# Editing a nanobody against a Bacteroidota plasmid stabilization protein

The surface covered by the nanobody in this study consisted of a short strand near the target's N-terminus, the two helices that follow it, and a few adjoining loop residues. The target was a plasmid stabilization protein from Bacteroidota. All structures and binding outcomes described here were predicted by computation, and none came from an assay.

Target sequence: MVSRKIVIKQTVAESIAEVSWYLESEGLPATAEKFADDVYDFIERLGDNRKRYKTCREPQRTLMGYKCISYKKKYTIVFIELDAEIIICEFIPSKMIHW

Starting nanobody (VHH) sequence: EVQLVESGGRLVRTGGSLRLSCAASGLTVSKNTISWFRQAPGKEREVVADIYANKNIVWHADFVKGRFTISRDNAKNTVYLQMNSLKPEDTAVYYCARSPSGSLSRADHWGQGTQVTVSS

Residues are numbered sequentially along each chain, not by an antibody scheme. In each trial the best binder so far, called the reference, was edited and the result compared with it. The first reference was the starting design, which could not be placed on the target with confidence.

## Trial 1: G to W at position 102

The first edit put a large aromatic side chain on a CDR3 glycine whose contacts were unknown. Predicted binding was essentially unchanged, and the edit was not kept. The variant's placement was also uncertain, so tryptophan alone had not settled the binder on a site.

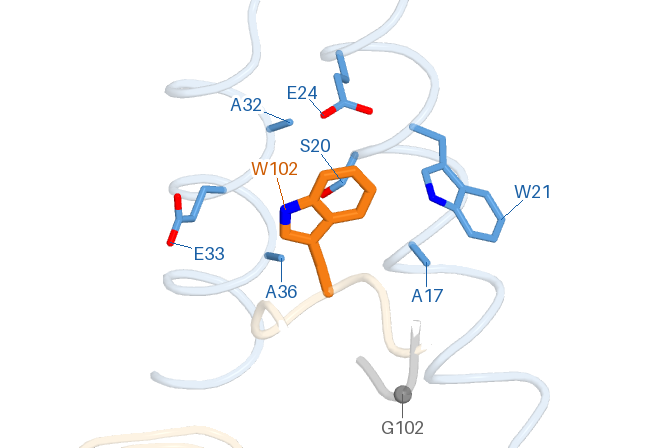
G to W at position 102, with the old binder laid onto the new pose, the old residue gray, the new one orange, and target A17, S20, W21, E24, A32, E33 and A36 blue. Throughout, dashed lines are the polar contacts of just the one model drawn; the text follows the consensus of the predictions, so the two can differ.

## Trial 2: I to W at position 57 and V to W at position 58

Two adjacent β-branched residues in CDR2, neither with established contacts, both became tryptophan. The pair underperformed the reference in silico and was dropped. No dependable pose emerged to show why, or which edit was responsible.

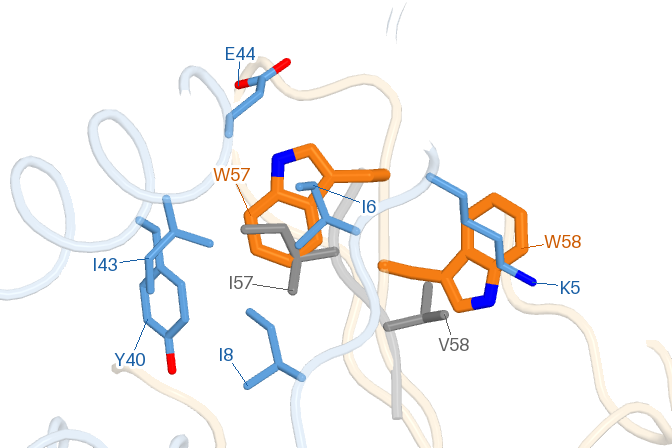
I to W at position 57 and V to W at position 58, with target K5, I6, I8, Y40, I43 and E44.

## Trial 3: R to K at position 106

The binder's R106, in CDR3, had no known partner, and lysine preserved its charge while replacing the guanidinium group with an amine. The edit was predicted to impair binding, so arginine stayed. With neither design reliably placed, contacts could not explain the loss.

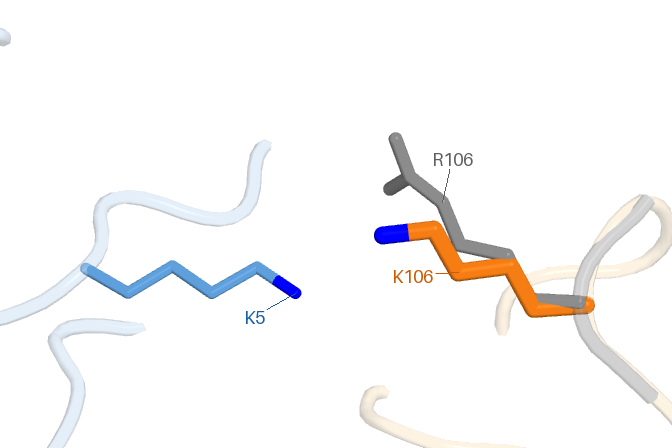
R to K at position 106, with target K5 and the old binder laid onto the new pose.

## Trial 4: S to D at position 101 and R to K at position 106

The same lysine was combined with a new negative charge at another CDR3 position of unknown contacts. Together the edits were expected to hurt binding, and both were discarded. The pose remained uncertain, and because the lysine had already underperformed alone, the effect of aspartate was unclear.

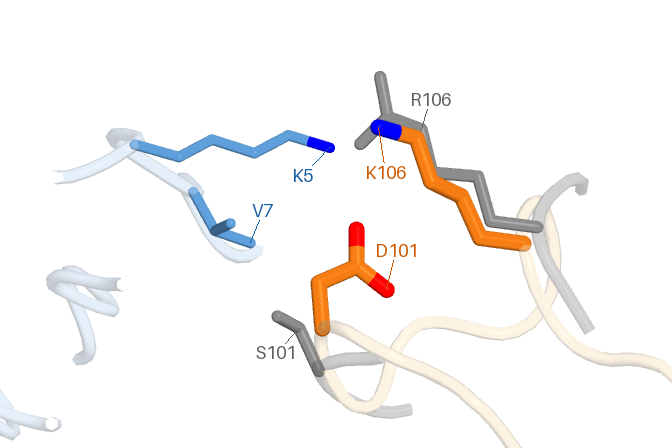
S to D at position 101 and R to K at position 106, with target K5 and V7 and the old binder overlaid on the new pose.

## Trial 5: R to I at position 106

Here the binder's R106, still without an assigned partner, gave way to a branched hydrocarbon. The change was predicted to be damaging and was not retained. Again there was no trustworthy pose, although the losses with both lysine and isoleucine suggested that arginine supplied something beyond charge.

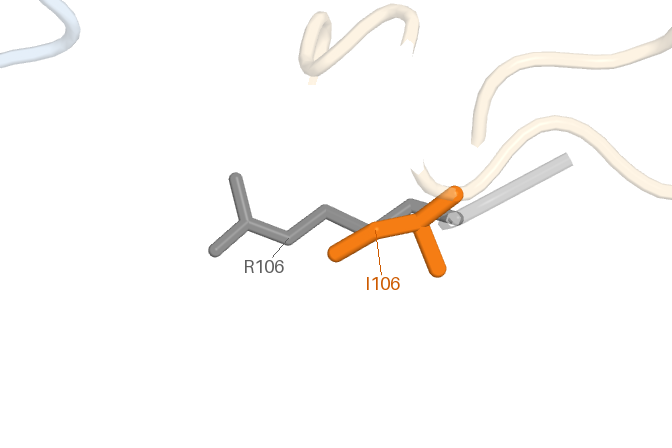
R to I at position 106, with the old binder laid onto the new pose and no target residue near enough to draw.

## Trial 6: N to D at position 32 and R to K at position 106

An amide in CDR1 became a carboxylate, alongside the lysine edit in CDR3; neither original residue had defined contacts. This variant underperformed in silico, leaving the reference unchanged. Its placement was unreliable, and the aspartate's contribution could not be separated from the lysine's.

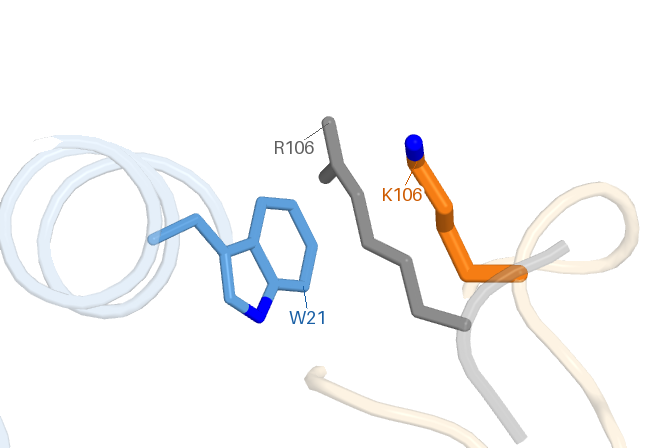
R to K at position 106, with target W21.

## Trial 7: Y to L at position 52 and K to L at position 55

Leucine replaced an aromatic residue and a basic residue in CDR2, whose partners were undetermined. The double edit was predicted to impair binding and was set aside. It removed a ring, a hydroxyl and a charge at once, and the modelled complex was too uncertain to show which mattered.

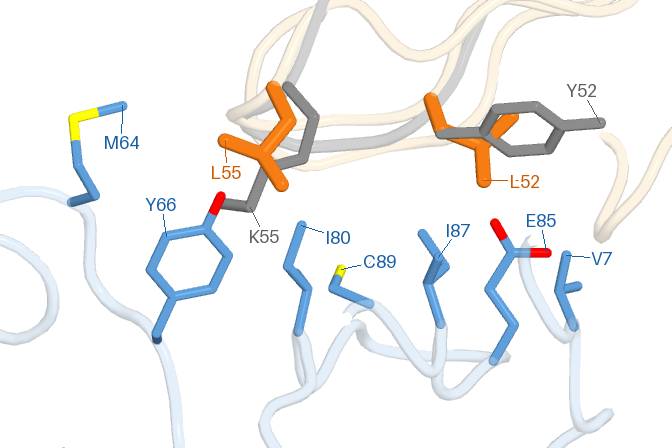
Y to L at position 52 and K to L at position 55, with target V7, M64, Y66, I80, E85, I87 and C89 and the old binder overlaid on the new pose.

## Trial 8: S to R at position 101

The binder's small, polar S101, with no established contacts, became a long, positively charged residue. This edit was predicted to improve binding, and the variant became the reference.

The binder now had a credible pose, in which its R101 formed a salt bridge with target E24 and lay against target W21 and A32. Arginine probably suited this spot because its charged tip could pair with a carboxylate while the rest of the side chain covered nonpolar surface.

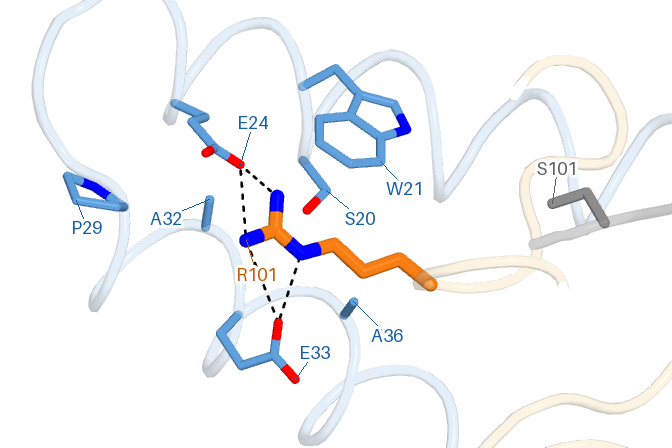
S to R at position 101, with target S20, W21, E24, P29, A32, E33 and A36 and the old binder laid onto the new pose.

## Trial 9: Y to L at position 52

The leucine edit at position 52 was next made alone. In the reference, this CDR2 tyrosine rested against target I8, A13 and Y40. Its replacement was expected to hurt binding, and tyrosine was retained.

Leucine reached only target Y40. Elsewhere, binder K55 gained a salt bridge with target D37, but binder R101 lost its packing against target W21 and A32. The broad ring apparently spanned the strand and helices in a way that leucine could not.

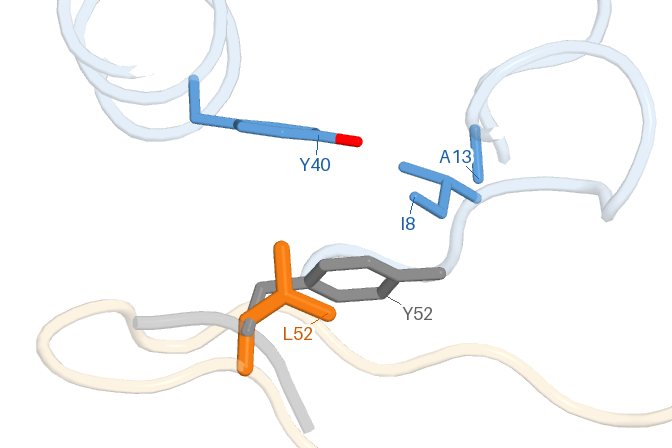
Y to L at position 52, with target I8, A13 and Y40.

## Trial 10: W to M at position 59

The binder's W59, in CDR2, lay against target I8, K9 and Q10 before being exchanged for the slimmer, more flexible methionine. The variant outperformed the reference in silico by a large margin and took its place.

Methionine kept the contacts with target I8 and Q10. Binder N56 gained a backbone-to-backbone hydrogen bond with target I6, and binder N56 and V58 both came to rest on target K5. In exchange, binder Y52 lost contact with target A13, and binder I57 with target I8 and I43. Removing the bulky indole may have let CDR2 align better with the target's strand.

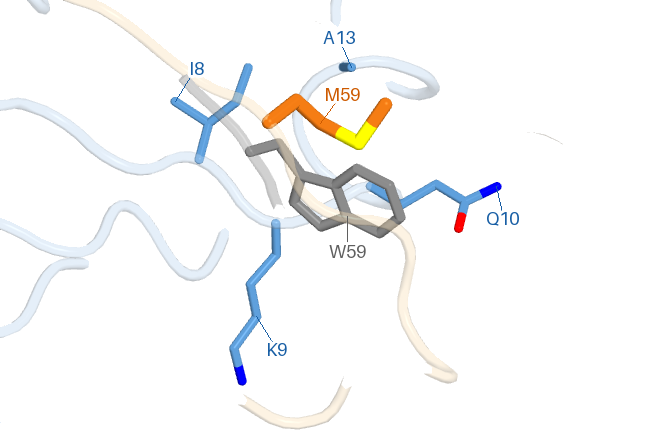
W to M at position 59, with target I8, K9, Q10 and A13.

## Trial 11: G to W at position 102 and S to P at position 103

Tryptophan and proline replaced two CDR3 residues that made no consistent contact with the target. The pair was predicted to be advantageous, and both edits entered the reference.

Binder W102 lay across both target helices, touching A17, S20, W21, E24, A32, E33 and A36, while binder P103 met target Y40. In CDR2, Y52 gained a hydrogen bond to target Y40, and I57 regained target I8. The indole plausibly covered exposed surface while proline restrained the loop, but neither edit could be credited alone. The same tryptophan had made no clear difference in trial 1, so any benefit from it probably depended on the proline or the edits already adopted.

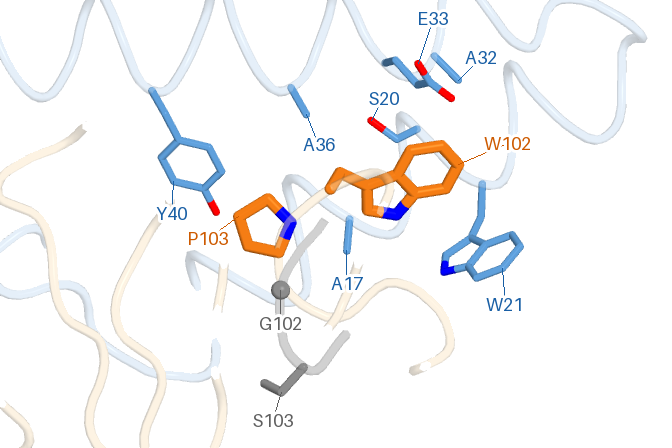
G to W at position 102 and S to P at position 103, with target A17, S20, W21, A32, E33, A36 and Y40 and the old binder overlaid on the new pose.

## Trial 12: M to V at position 59

The binder's M59, which touched target I8 and Q10, was shortened to valine. The edit was predicted to impair binding, and methionine stayed.

Valine contacted target I8 and A13. Binder V47 reached target Q10, and binder H60 formed backbone hydrogen bonds with target I8 and Q10. However, binder Y52 lost both its contact with target I8 and its hydrogen bond to target Y40, which may have outweighed those gains. As methionine had surpassed both a larger and a smaller residue, the position seemed to favor a flexible chain of intermediate size.

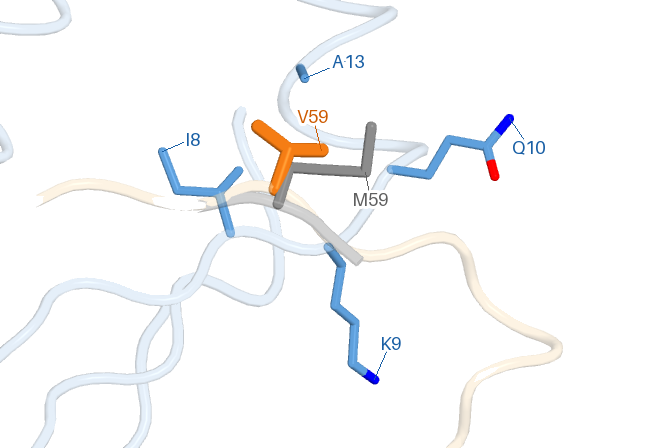
M to V at position 59, with target I8, K9, Q10 and A13.

## Trial 13: N to K at position 54

A positive charge was introduced at CDR2 residue N54, which only grazed target E44. The edit was predicted to be tolerated, without clear benefit, and was not adopted. Lysine likewise made only glancing contact with that glutamate and formed no salt bridge, suggesting that the position was too peripheral to exploit the charge.

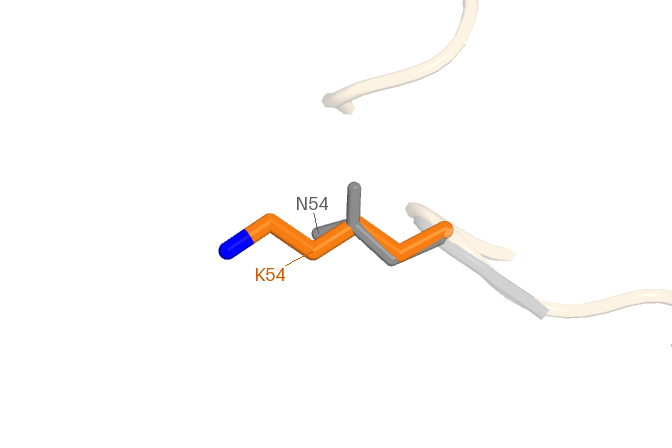
N to K at position 54, with no target residue near enough to draw.

## Trial 14: L to H at position 104

In CDR3, L104 sat against target A13 and E14 and was replaced by the more polar histidine. Computed binding stayed about level, so the reference kept leucine. Histidine touched only target A13, which implied that the contact with target E14 contributed little.

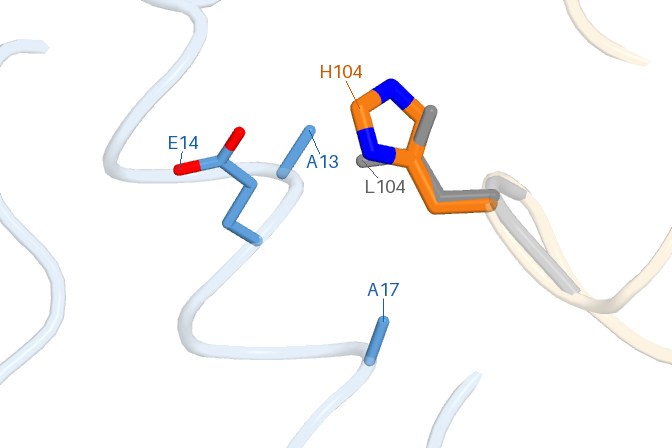
L to H at position 104, with target A13, E14 and A17.

## Trial 15: P to F at position 103

Phenylalanine replaced the CDR3 proline that rested on target Y40. This variant underperformed in silico and was rejected. The new ring contacted target W21 and E24 instead, both already partners of binder W102 in the reference. Giving up the contact with target Y40, or proline's backbone constraint, may have cost more than the aromatic surface returned.

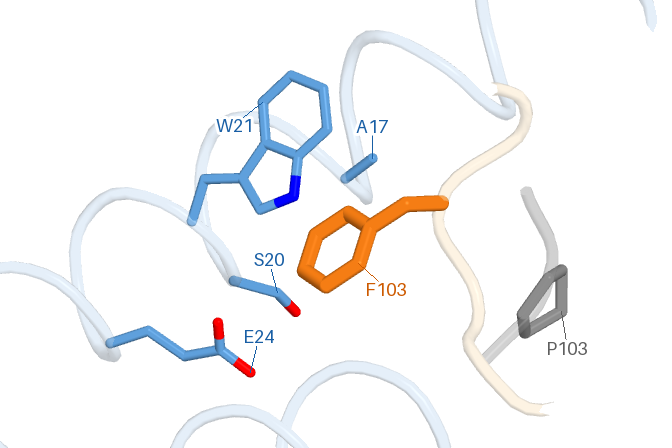
P to F at position 103, with target A17, S20, W21 and E24 and the old binder laid onto the new pose.

## Trial 16: K to R at position 55

Arginine was substituted for CDR2 residue K55, which formed salt bridges with target D37 and D41 and lay along target Y40, D41 and E44. The exchange was expected neither to help nor to hurt binding, and lysine remained.

Arginine preserved both salt bridges, lay against target Y40 and E44, and added a hydrogen bond to the backbone of target D37. Either long, basic side chain appeared to satisfy this acidic patch.

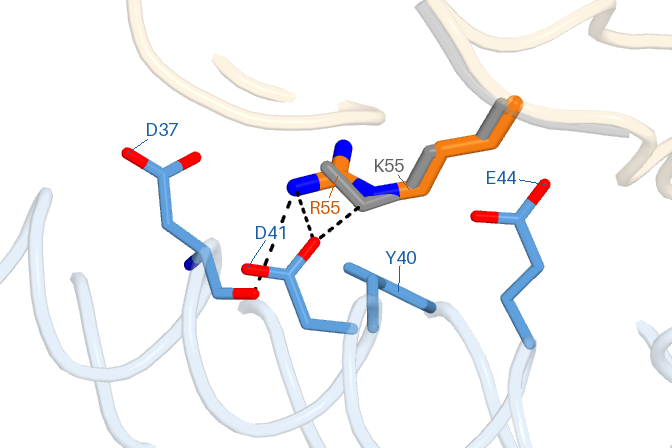
K to R at position 55, with target D37, Y40, D41 and E44.

## Trial 17: K to V at position 55

The same lysine, paired with target D37 and D41, was changed to a short, uncharged residue. This edit was predicted to be damaging and was not carried forward.

Valine touched only target E44, and both salt bridges disappeared. Binder I57 gained contact with target I43, but binder Y52 lost its hydrogen bond to target Y40, and binder N56 its contact with target K5. Together with the arginine result, this suggested that the position needed positive charge and reach.

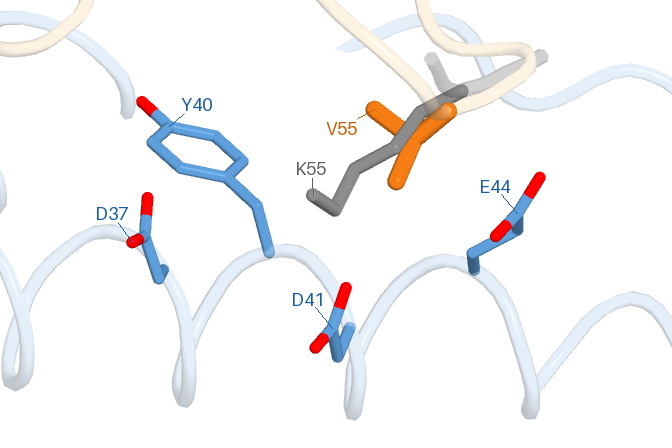
K to V at position 55, with target D37, Y40, D41 and E44.

## The final design

The best design was the reference established in trial 11. It carried W to M at position 59, S to R at position 101, G to W at position 102 and S to P at position 103. It far outperformed the starting design in silico, and its interface was predicted with confidence.

Final sequence: EVQLVESGGRLVRTGGSLRLSCAASGLTVSKNTISWFRQAPGKEREVVADIYANKNIVMHADFVKGRFTISRDNAKNTVYLQMNSLKPEDTAVYYCARSPRWPLSRADHWGQGTQVTVSS

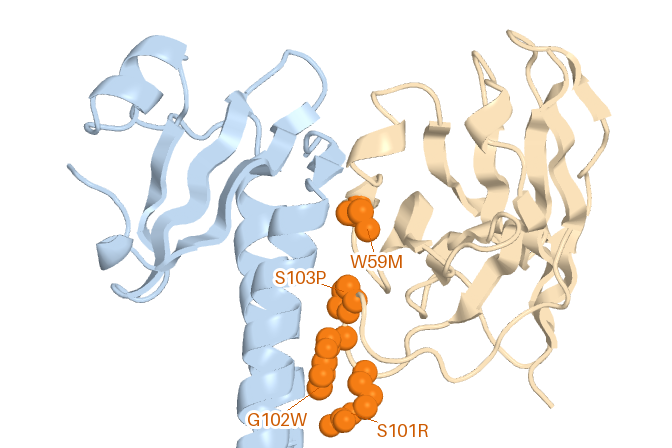
The whole final complex, with the target pale blue, the binder pale orange and the side chains that differ from the start shown as orange spheres.

## What this target wants from a binder

The predictions favored an interface shared between CDR2 and CDR3. In CDR2, N56 and V58 made backbone hydrogen bonds to the target's strand, while I57 lay against target I6, I8, Y40 and E44. Around them, the preferred binder residues were a flexible methionine at position 59, a tyrosine at 52 to span target I8 and Y40, and lysine or arginine at 55 to pair with target D37 and D41.

In CDR3, the predictions favored arginine at position 101, which bridged target E24 and E33 in the final model. They also favored tryptophan at 102 together with proline at 103, covering the two helices and target Y40. Binder positions 54 and 104 each tolerated the one alternative tried.

The edits to avoid, by the same predictions, were tryptophan or valine at binder position 59, leucine at 52, valine at 55 and phenylalanine at 103. Paired tryptophans at 57 and 58, and lysine or isoleucine at 106, were also disfavored, although they were tried only before the binder had a reliable pose.